Q: The target is the Na+-translocating membrane potential-generating system MpsC domain-containing protein from Cyanophyceae: MDSSFPTRGQLERTLSQRIQALYRAQLEHRPSQVFCQMFDEKIAIILEDVVTQPEQLLVESGKEELGEKVREELDQALQPQLKDLIEEIVGVEVLDILSNTKIETGRTATVAILASPPSVRNS

The starting antibody Fv, numbered sequentially along each chain, is: VH: QVELVQSGAEVKKPGESLKISCKGSGYDPDLYAIGWVRQAPGKGLEWMGIIDPEDGYTRYSPSFQGQVTISADKSISTAYLQWSSLKASDTAMYYCATYHLLTLKLDYWGQGTLVTVSS VL: DIALTQPASVSGSPGQSITISCTGTSSDVFSKLKISWYQQHPGKAPKLMIYDDSKRPSGVSNRFSGSKSGNTASLTISGLQAEDEADYYCSSYEIPLEITVFGGGTKLTVL

The two are predicted to dock like this:
């Protein structure tokens, strides 16, 4: 049917599914949603409900600074696997990943910068 | 501990409908999808498609798009493969297998469902 | 558009090493694929022997090894035994399209 390339929407859906699986596998906590949108050589990735139970416990215990540090380290520890996963899915090198998490809202925003726009079918 | 149990063998006539099932247990549904693989008598393996039971997302092999329907009921951990009108050429063994979303391998396989379509 | 070509059959004697090839059409595309190998005895479901080009699942003998170079993946079976007689399939997954392709299969005969 489709010969050589996925549509942009197919890539975005694959990214969302596989990134959600990555977080579930590595943190034993499933984000409720992962939204991916590709534009040019960039991918915007928004994750909802990312705070794990241990992190929430730290925040509820008045150790908010420690909770934020734990999140920062978890995000950093995941970046190599996230980079590899994105590269496998879109077929181009990831040059940079820029990410931030707000524990108080449970959201992570990530932008992946690619070496070139992924090959997609325009229909 | 991962187990895929498929419905029993079927003997059908051309033109009849059929829905076969694959019930899974022992795997994390957040990490696995279910794939369907066909093997005609004396022939090789043919990938038919994949379904993520959690949201119903499906992908078909181009060869099978429009020929079969893949569906799932996550409340009972079951995937389905369905024909609206069987042909004699649909005679084959049909396997389901777990499809790992990160390693992209078909890890665990059901025992197979033999479908025989003859007049 | 991926096609995987395998020899129809190979044979070997007990104790020997044999290699089954799986060849794609283009080395640029093939190098980016993940190759798996499946063993199928008559009347049985396939069993995963190698994934991610060279990794063995738990419980698979270290006599089985996989490699990939250029447009060819290889399954090598060392110390060949009678129970290795089976059909062997390579497969690849096209990540962007989420499509799996199987090779045509190779019948291994142990003489």
């Amino acid at each position: 049917m489709d010969s050589s390339f996925p549509t942009r929407g197919q890539l975005e859906r694959t990214l969302s599914q596989r990134i959600q699986a990555l977080y579930r596998a590595q943190l034993e906590h499933r984000p409720s949603q992962v939204f991916c949108q590709m534009f040019d050589e960039k991918i915007a990735i928004i994750l909802e409900d990312v705070v794990t139970q241990p992190e929430q416990l730290l925040v509820e215990s008045g150790k908010e600074e420690l909770g934020e540090k734990v999140r920062e380290e978890l995000d950093q520890a995941l970046q190599p696997q996230l980079k590899d996963l994105i590269e496998e899915i879109v077929g181009v090198e990831v040059l940079d990943i820029l990410s931030n998490t707000k524990i108080e809202t449970g959201r992570t925003a990530t932008v992946a910068i690619l070496a070139s726009p992924p090959s997609v079918r325009n229909s | 501990q991962v187990e895929l149990v498929q419905s029993g063998a079927e003997v059908k006539k051309p033109g009849e409908s059929l829905k076969i099932s694959c019930k899974g247990s022992g795997y994390d549904p957040d990490l696995y999808a279910i794939g369907w693989v066909r093997q005609a008598p004396g022939k090789g393996l043919e990938w038919m498609g994949i379904i993520d039971p959690e949201d119903g997302y499906t992908r078909y092999s181009p060869s099978f798009q429009g020929q079969v329907t893949i569906s799932a009921d996550k409340s009972i951990s079951t995937a389905y493969l369905q024909w609206s009108s069987l042909k004699a050429s649909d005679t084959a063994m049909y396997y389901c297998a777990t499809y790992h979303l990160l390693t992209l391998k078909l890890d665990y396989w059901g025992q197979g469902t033999l479908v025989t379509v003859s007049s | 558009d991926i096609a995987l070509t395998q020899p129809a059959s190979v044979s070997g004697s007990p104790g020997q090493s044999i290699t089954i090839s799986c060849t794609g059409t283009s080395s640029d595309v093939f190098s980016k694929l993940k190759i798996s190998w499946y063993q199928q005895h008559p009347g049985k479901a396939p069993k995963l022997m190698i994934y991610d080009d060279s990794k063995r699942p738990s419980g698979v003998s270290n006599r089985f090894s996989g490699s990939k170079s250029g447009n060819t993946a290889s399954l090598t079976i060392s110390g060949l035994q009678a129970e290795d007689e089976a059909d062997y399939y390579c497969s690849s997954y096209e990540i962007p399209l989420e499509i799996t392709v199987f090779g045509g299969g190779t019948k291994l005969t142990v003489l």

A: All structures and outcomes here are computed predictions, untested by experiment.

Q: Heavy-chain D28 forms a salt bridge with target R24, and heavy-chain L104 rests against target R18. Do D28→Y and L104→Y damage binding?

A: They do; predicted binding suffers. Y104 still meets R18, but Y28 makes no lasting contact, and heavy-chain D30 loses target R30. Losing two salt bridges probably hurts.

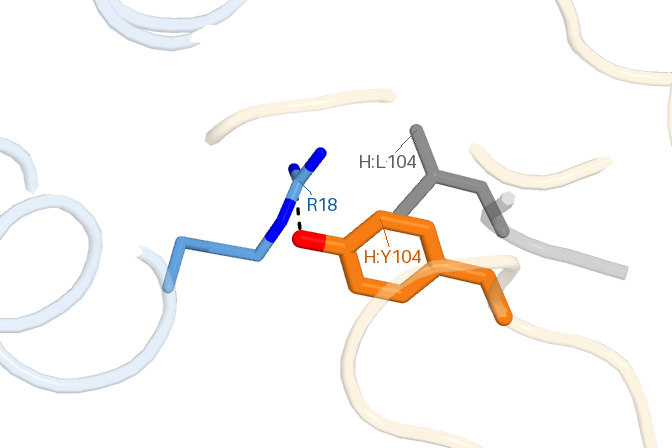
Heavy-chain L104→Y beside target R18, with the old side chain gray, the new orange and the target blue. Here and below, any dashes link polar atoms that lie close in one sampled model; the text follows the consensus of the predictions, so the two can differ.

Q: Heavy-chain L102 touches target A21 and L22; light-chain I95 touches target E88 and I89. How do you rate L102→F with I95→Y?

A: Very harmful, the predictions suggest. No reliable binding arrangement emerges. One or both aromatic rings may be too bulky.

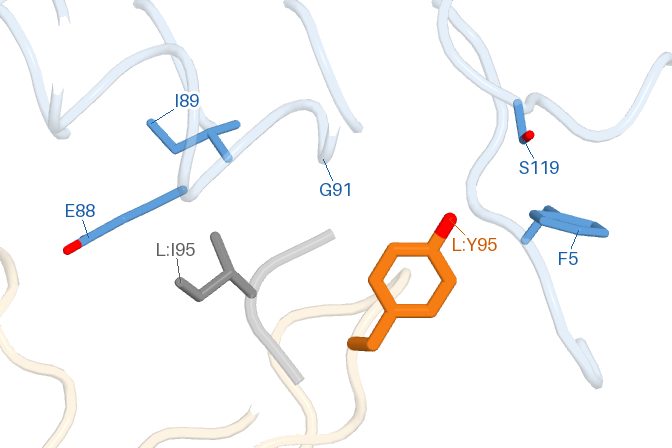
Light-chain I95→Y, overlaid on the earlier pose, near target F5, E88 and I89.

Q: Heavy-chain D28→N and L102→D alter the contacts with target R24, A21 and L22. Which binds more tightly, this mutant or the best design so far?

A: The best design so far, by a wide predicted margin. The mutant cannot be placed confidently. Plausibly, a charge suits the nonpolar patch poorly, and asparagine cannot sustain the salt bridge.

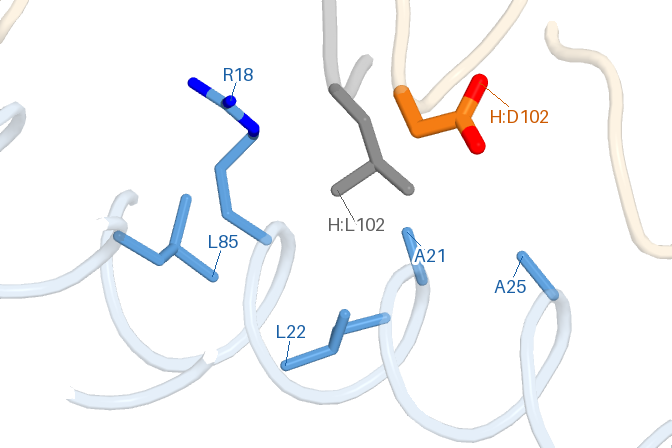
Heavy-chain L102→D near target A21, L22 and L85.

Q: Heavy-chain A33 has no stable contact, and light-chain E98 hydrogen-bonds to target T14. What would you expect from A33→W with E98→D?

A: Expect stronger binding, so both mutations carry forward. W33 lies against target Q17, and the shorter D98 forms a salt bridge with target R18. Either could explain the gain.

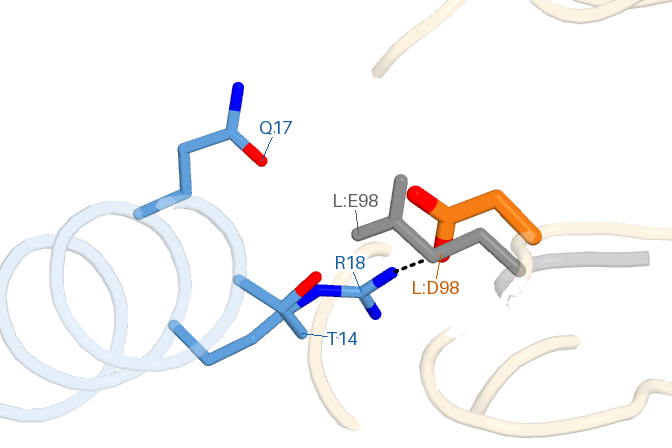
Light-chain E98→D with target T14, Q17 and R18.

Q: Heavy-chain D52 grazes target Q17, while light-chain P96 contacts target P6, L11 and T14. How does D52→S with P96→I stack up against the best design so far?

A: Roughly level in predicted binding, so neither is kept. S52 loses contact, while I96 adds target Q10 and I89, and light-chain L97 leaves P6. Gains and losses may cancel.

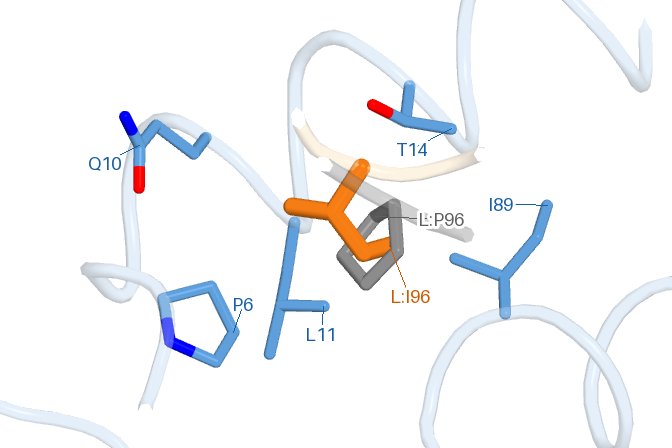
Light-chain P96→I among target P6, Q10, L11, T14 and I89.

Q: Heavy-chain Y57 leans on target R13. Is Y57→D, with light-chain P96→I at that same P6 patch, an improvement or a regression?

A: A predicted regression, although D57 forms a salt bridge with R13 and a hydrogen bond with target Q17. I96 sits much as in the previous mutant. Losing the ring may hurt, as may heavy-chain R59 approaching the similarly positive R13.

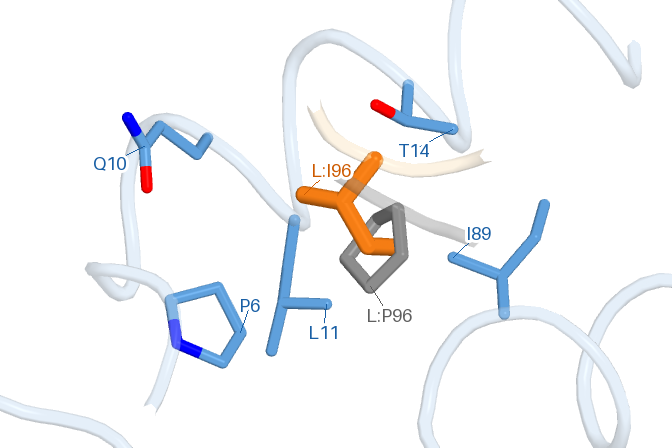
Light-chain P96→I near target P6, Q10, L11 and I89.

Q: Light-chain D98 pairs with target R18. Does D98→Q, alongside heavy-chain Y57→D at target R13, damage binding?

A: It does; modelled binding weakens. D57 again pairs with R13, but Q98 only brushes the target, and light-chain Y93 loses its hydrogen bond to R18. Depriving R18 of two partners probably contributes.

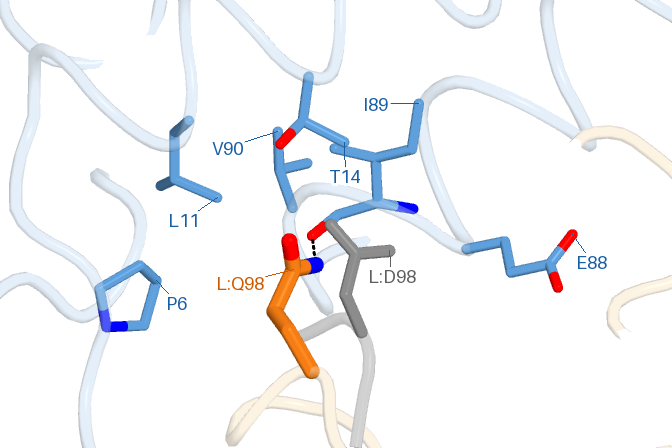
Light-chain D98→Q near target P6, L11 and T14, with the old binder overlaid on the new pose.

Q: Heavy-chain W33 covers target Q17, and heavy-chain L104 now just reaches target R18. How do you rate W33→A with L104→F?

A: Most likely very harmful to predicted binding. F104 settles against R18, but A33 makes no steady contact, and light-chain P96 releases target T14. The new ring apparently cannot offset these losses, and may itself fit poorly.

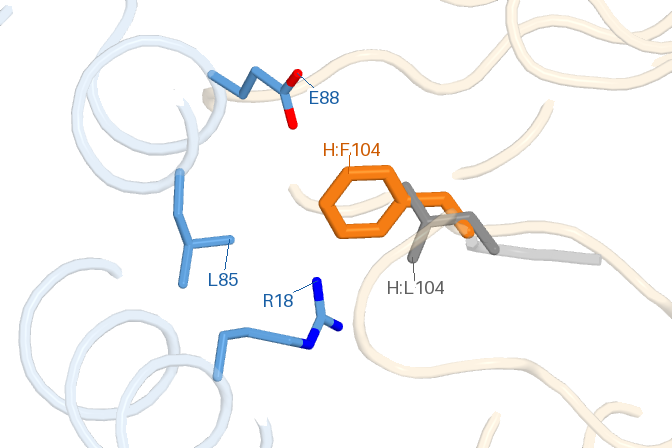
Heavy-chain L104→F with target R18, L85 and E88.

Q: Heavy-chain Y99 has no stable target contact; light-chain P96 meets target P6, L11 and T14. Which binds more tightly, the mutant with Y99→L and P96→I or the best design so far?

A: The mutant, by a large computed margin, and both mutations carry forward. I96 retains P6 and L11, while its backbone hydrogen bond moves from T14 to target R13. Light-chain I95 gains target T14 and R18. L99 makes no steady contact, but since P96→I brings no gain in its other pairings, L99 may help indirectly by reshaping the loops.

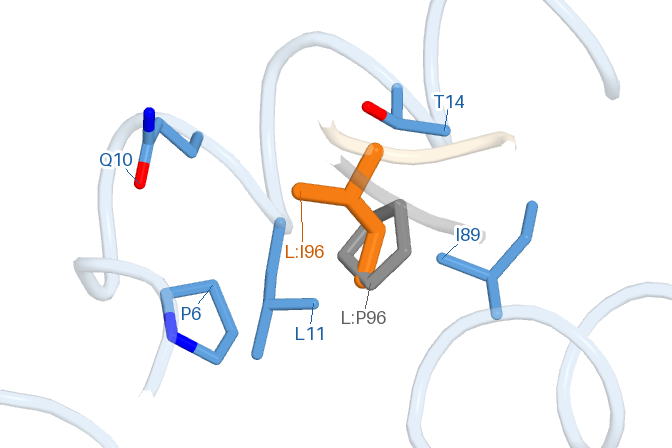
Light-chain P96→I beside target P6, L11 and T14.

Q: Heavy-chain L31 touches target A21, R24 and A25. Heavy-chain L101 touches target A21 and R18, with a backbone hydrogen bond to the latter. What would you expect from L31→R with L101→Y?

A: Expect much weaker binding, with no dependable pose. Arginine may be repelled by R24, and tyrosine may crowd the helix.

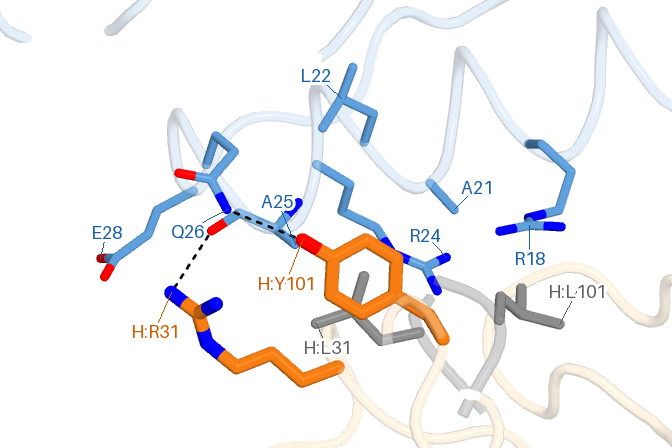
Heavy-chain L101→Y and L31→R near target R18, A21, R24 and A25.

Q: Heavy-chain L104 skims target R18 and E88. How does L104→I, with heavy-chain L31→F at target A21, R24 and A25, compare with the best design so far?

A: Far behind it in the predictions. F31 keeps those neighbours and I104 still skims R18, but the binder shifts. Despite new salt bridges to target R13, heavy-chain L101 loses A21 and light-chain I95 loses target T14. Shape seems to matter as well as hydrophobicity.

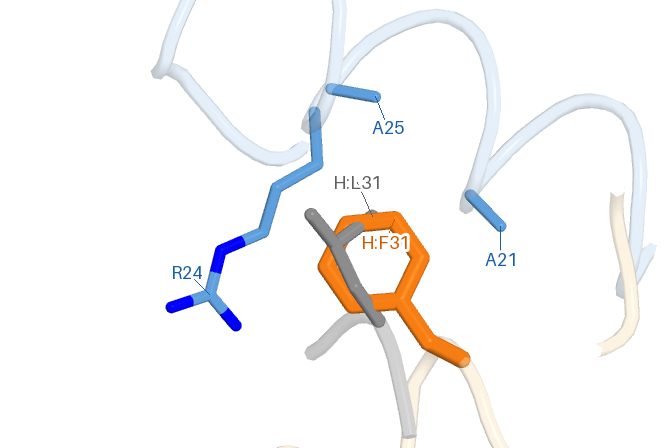
Heavy-chain L31→F against target A21, R24 and A25.

Q: Heavy-chain Y57 rests on and hydrogen-bonds to target R13; light-chain I95 contacts target T14, R18 and I89. Is Y57→V with I95→D an improvement or a regression?

A: A large predicted regression. D95 gains a salt bridge to R18, but V57 merely grazes target Q17, the pose moves, and heavy-chain L101 loses R18. A new charge pair probably cannot replace the lost packing.

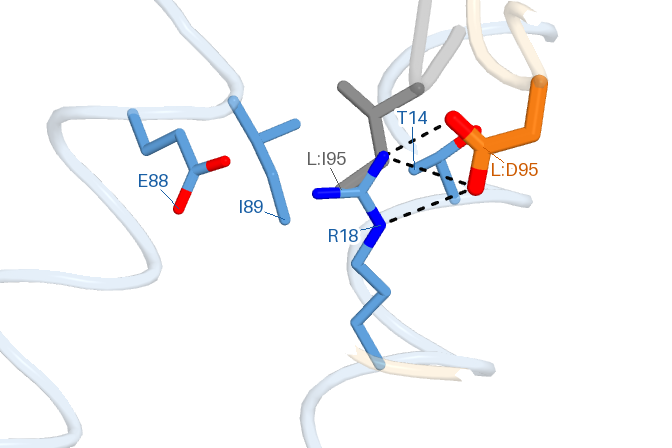
Light-chain I95→D with target T14, R18, E88 and I89.

Q: Light-chain K32 brushes target G91, and light-chain D98 now bridges target R13 and R18. Do K32→S and D98→E damage binding?

A: They do; predicted binding falls sharply. S32 loses contact, and E98 forms neither salt bridge. The charge at 98 is unchanged, so the extra length may be responsible, though K32→S could contribute.

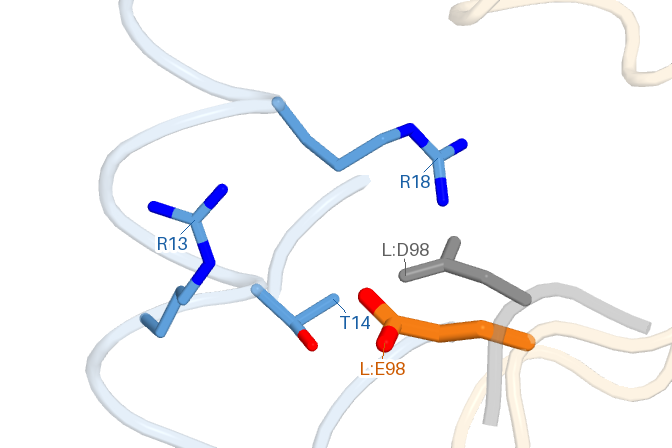
Light-chain D98→E near target R13, T14 and R18.

Q: Heavy-chain D28 pairs with target R24, and light-chain D98 with target R13 and R18. How do you rate D28→S with D98→N?

A: Very harmful, according to the predictions. S28 manages a hydrogen bond to R24, while N98 only skims target T14 and Q17. Heavy-chain D30 also loses its salt bridge to target R30. Asparagine resembles aspartate in size, so lost charge at either site is the likely cause.

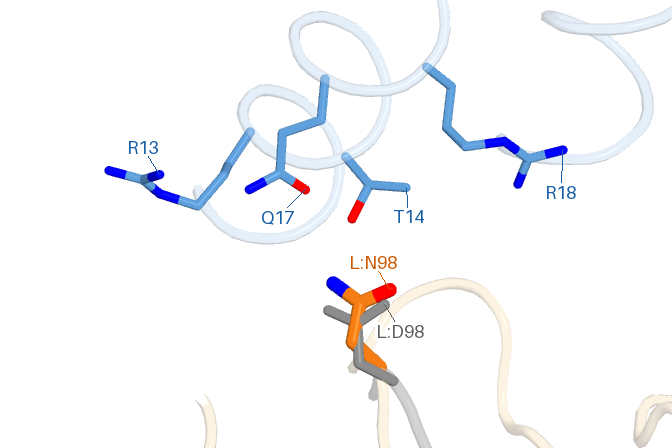
Light-chain D98→N with target R13, T14, Q17 and R18.

Q: Which design is best overall?

A: The one carrying heavy-chain A33→W and Y99→L with light-chain P96→I and E98→D, predicted to bind far better than the start: VH: QVELVQSGAEVKKPGESLKISCKGSGYDPDLYWIGWVRQAPGKGLEWMGIIDPEDGYTRYSPSFQGQVTISADKSISTAYLQWSSLKASDTAMYYCATLHLLTLKLDYWGQGTLVTVSS VL: DIALTQPASVSGSPGQSITISCTGTSSDVFSKLKISWYQQHPGKAPKLMIYDDSKRPSGVSNRFSGSKSGNTASLTISGLQAEDEADYYCSSYEIILDITVFGGGTKLTVL

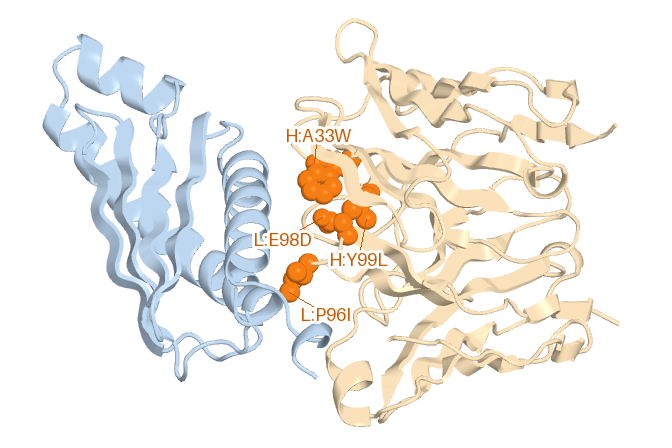
The whole final complex, with the target pale blue, the binder pale orange and the mutated side chains as orange spheres.

Q: What does this target want from a binder?

A: The predictions favor well-placed aspartates along its arginine-rich helix: light-chain D98 for target R13 and R18, heavy-chain D28 and D30 for target R24, and D30 also for the target's nearby loop residue R30.

They favor aliphatic packing alongside these charges, with heavy-chain L31, L101 and L102 around target A21, light-chain I95 against target T14, R18 and I89, and light-chain I96 against target P6 and L11, accompanied by heavy-chain L99. Aromatic rings appear to suit heavy-chain 33 and 57, facing target Q17 and R13.

They disfavor neutralizing heavy-chain D28 or light-chain D98, lengthening the latter, removing those rings, or putting bulk or charge into the aliphatic contacts, even for an extra salt bridge. Because the mutations come in pairs, each single-position preference remains an inference.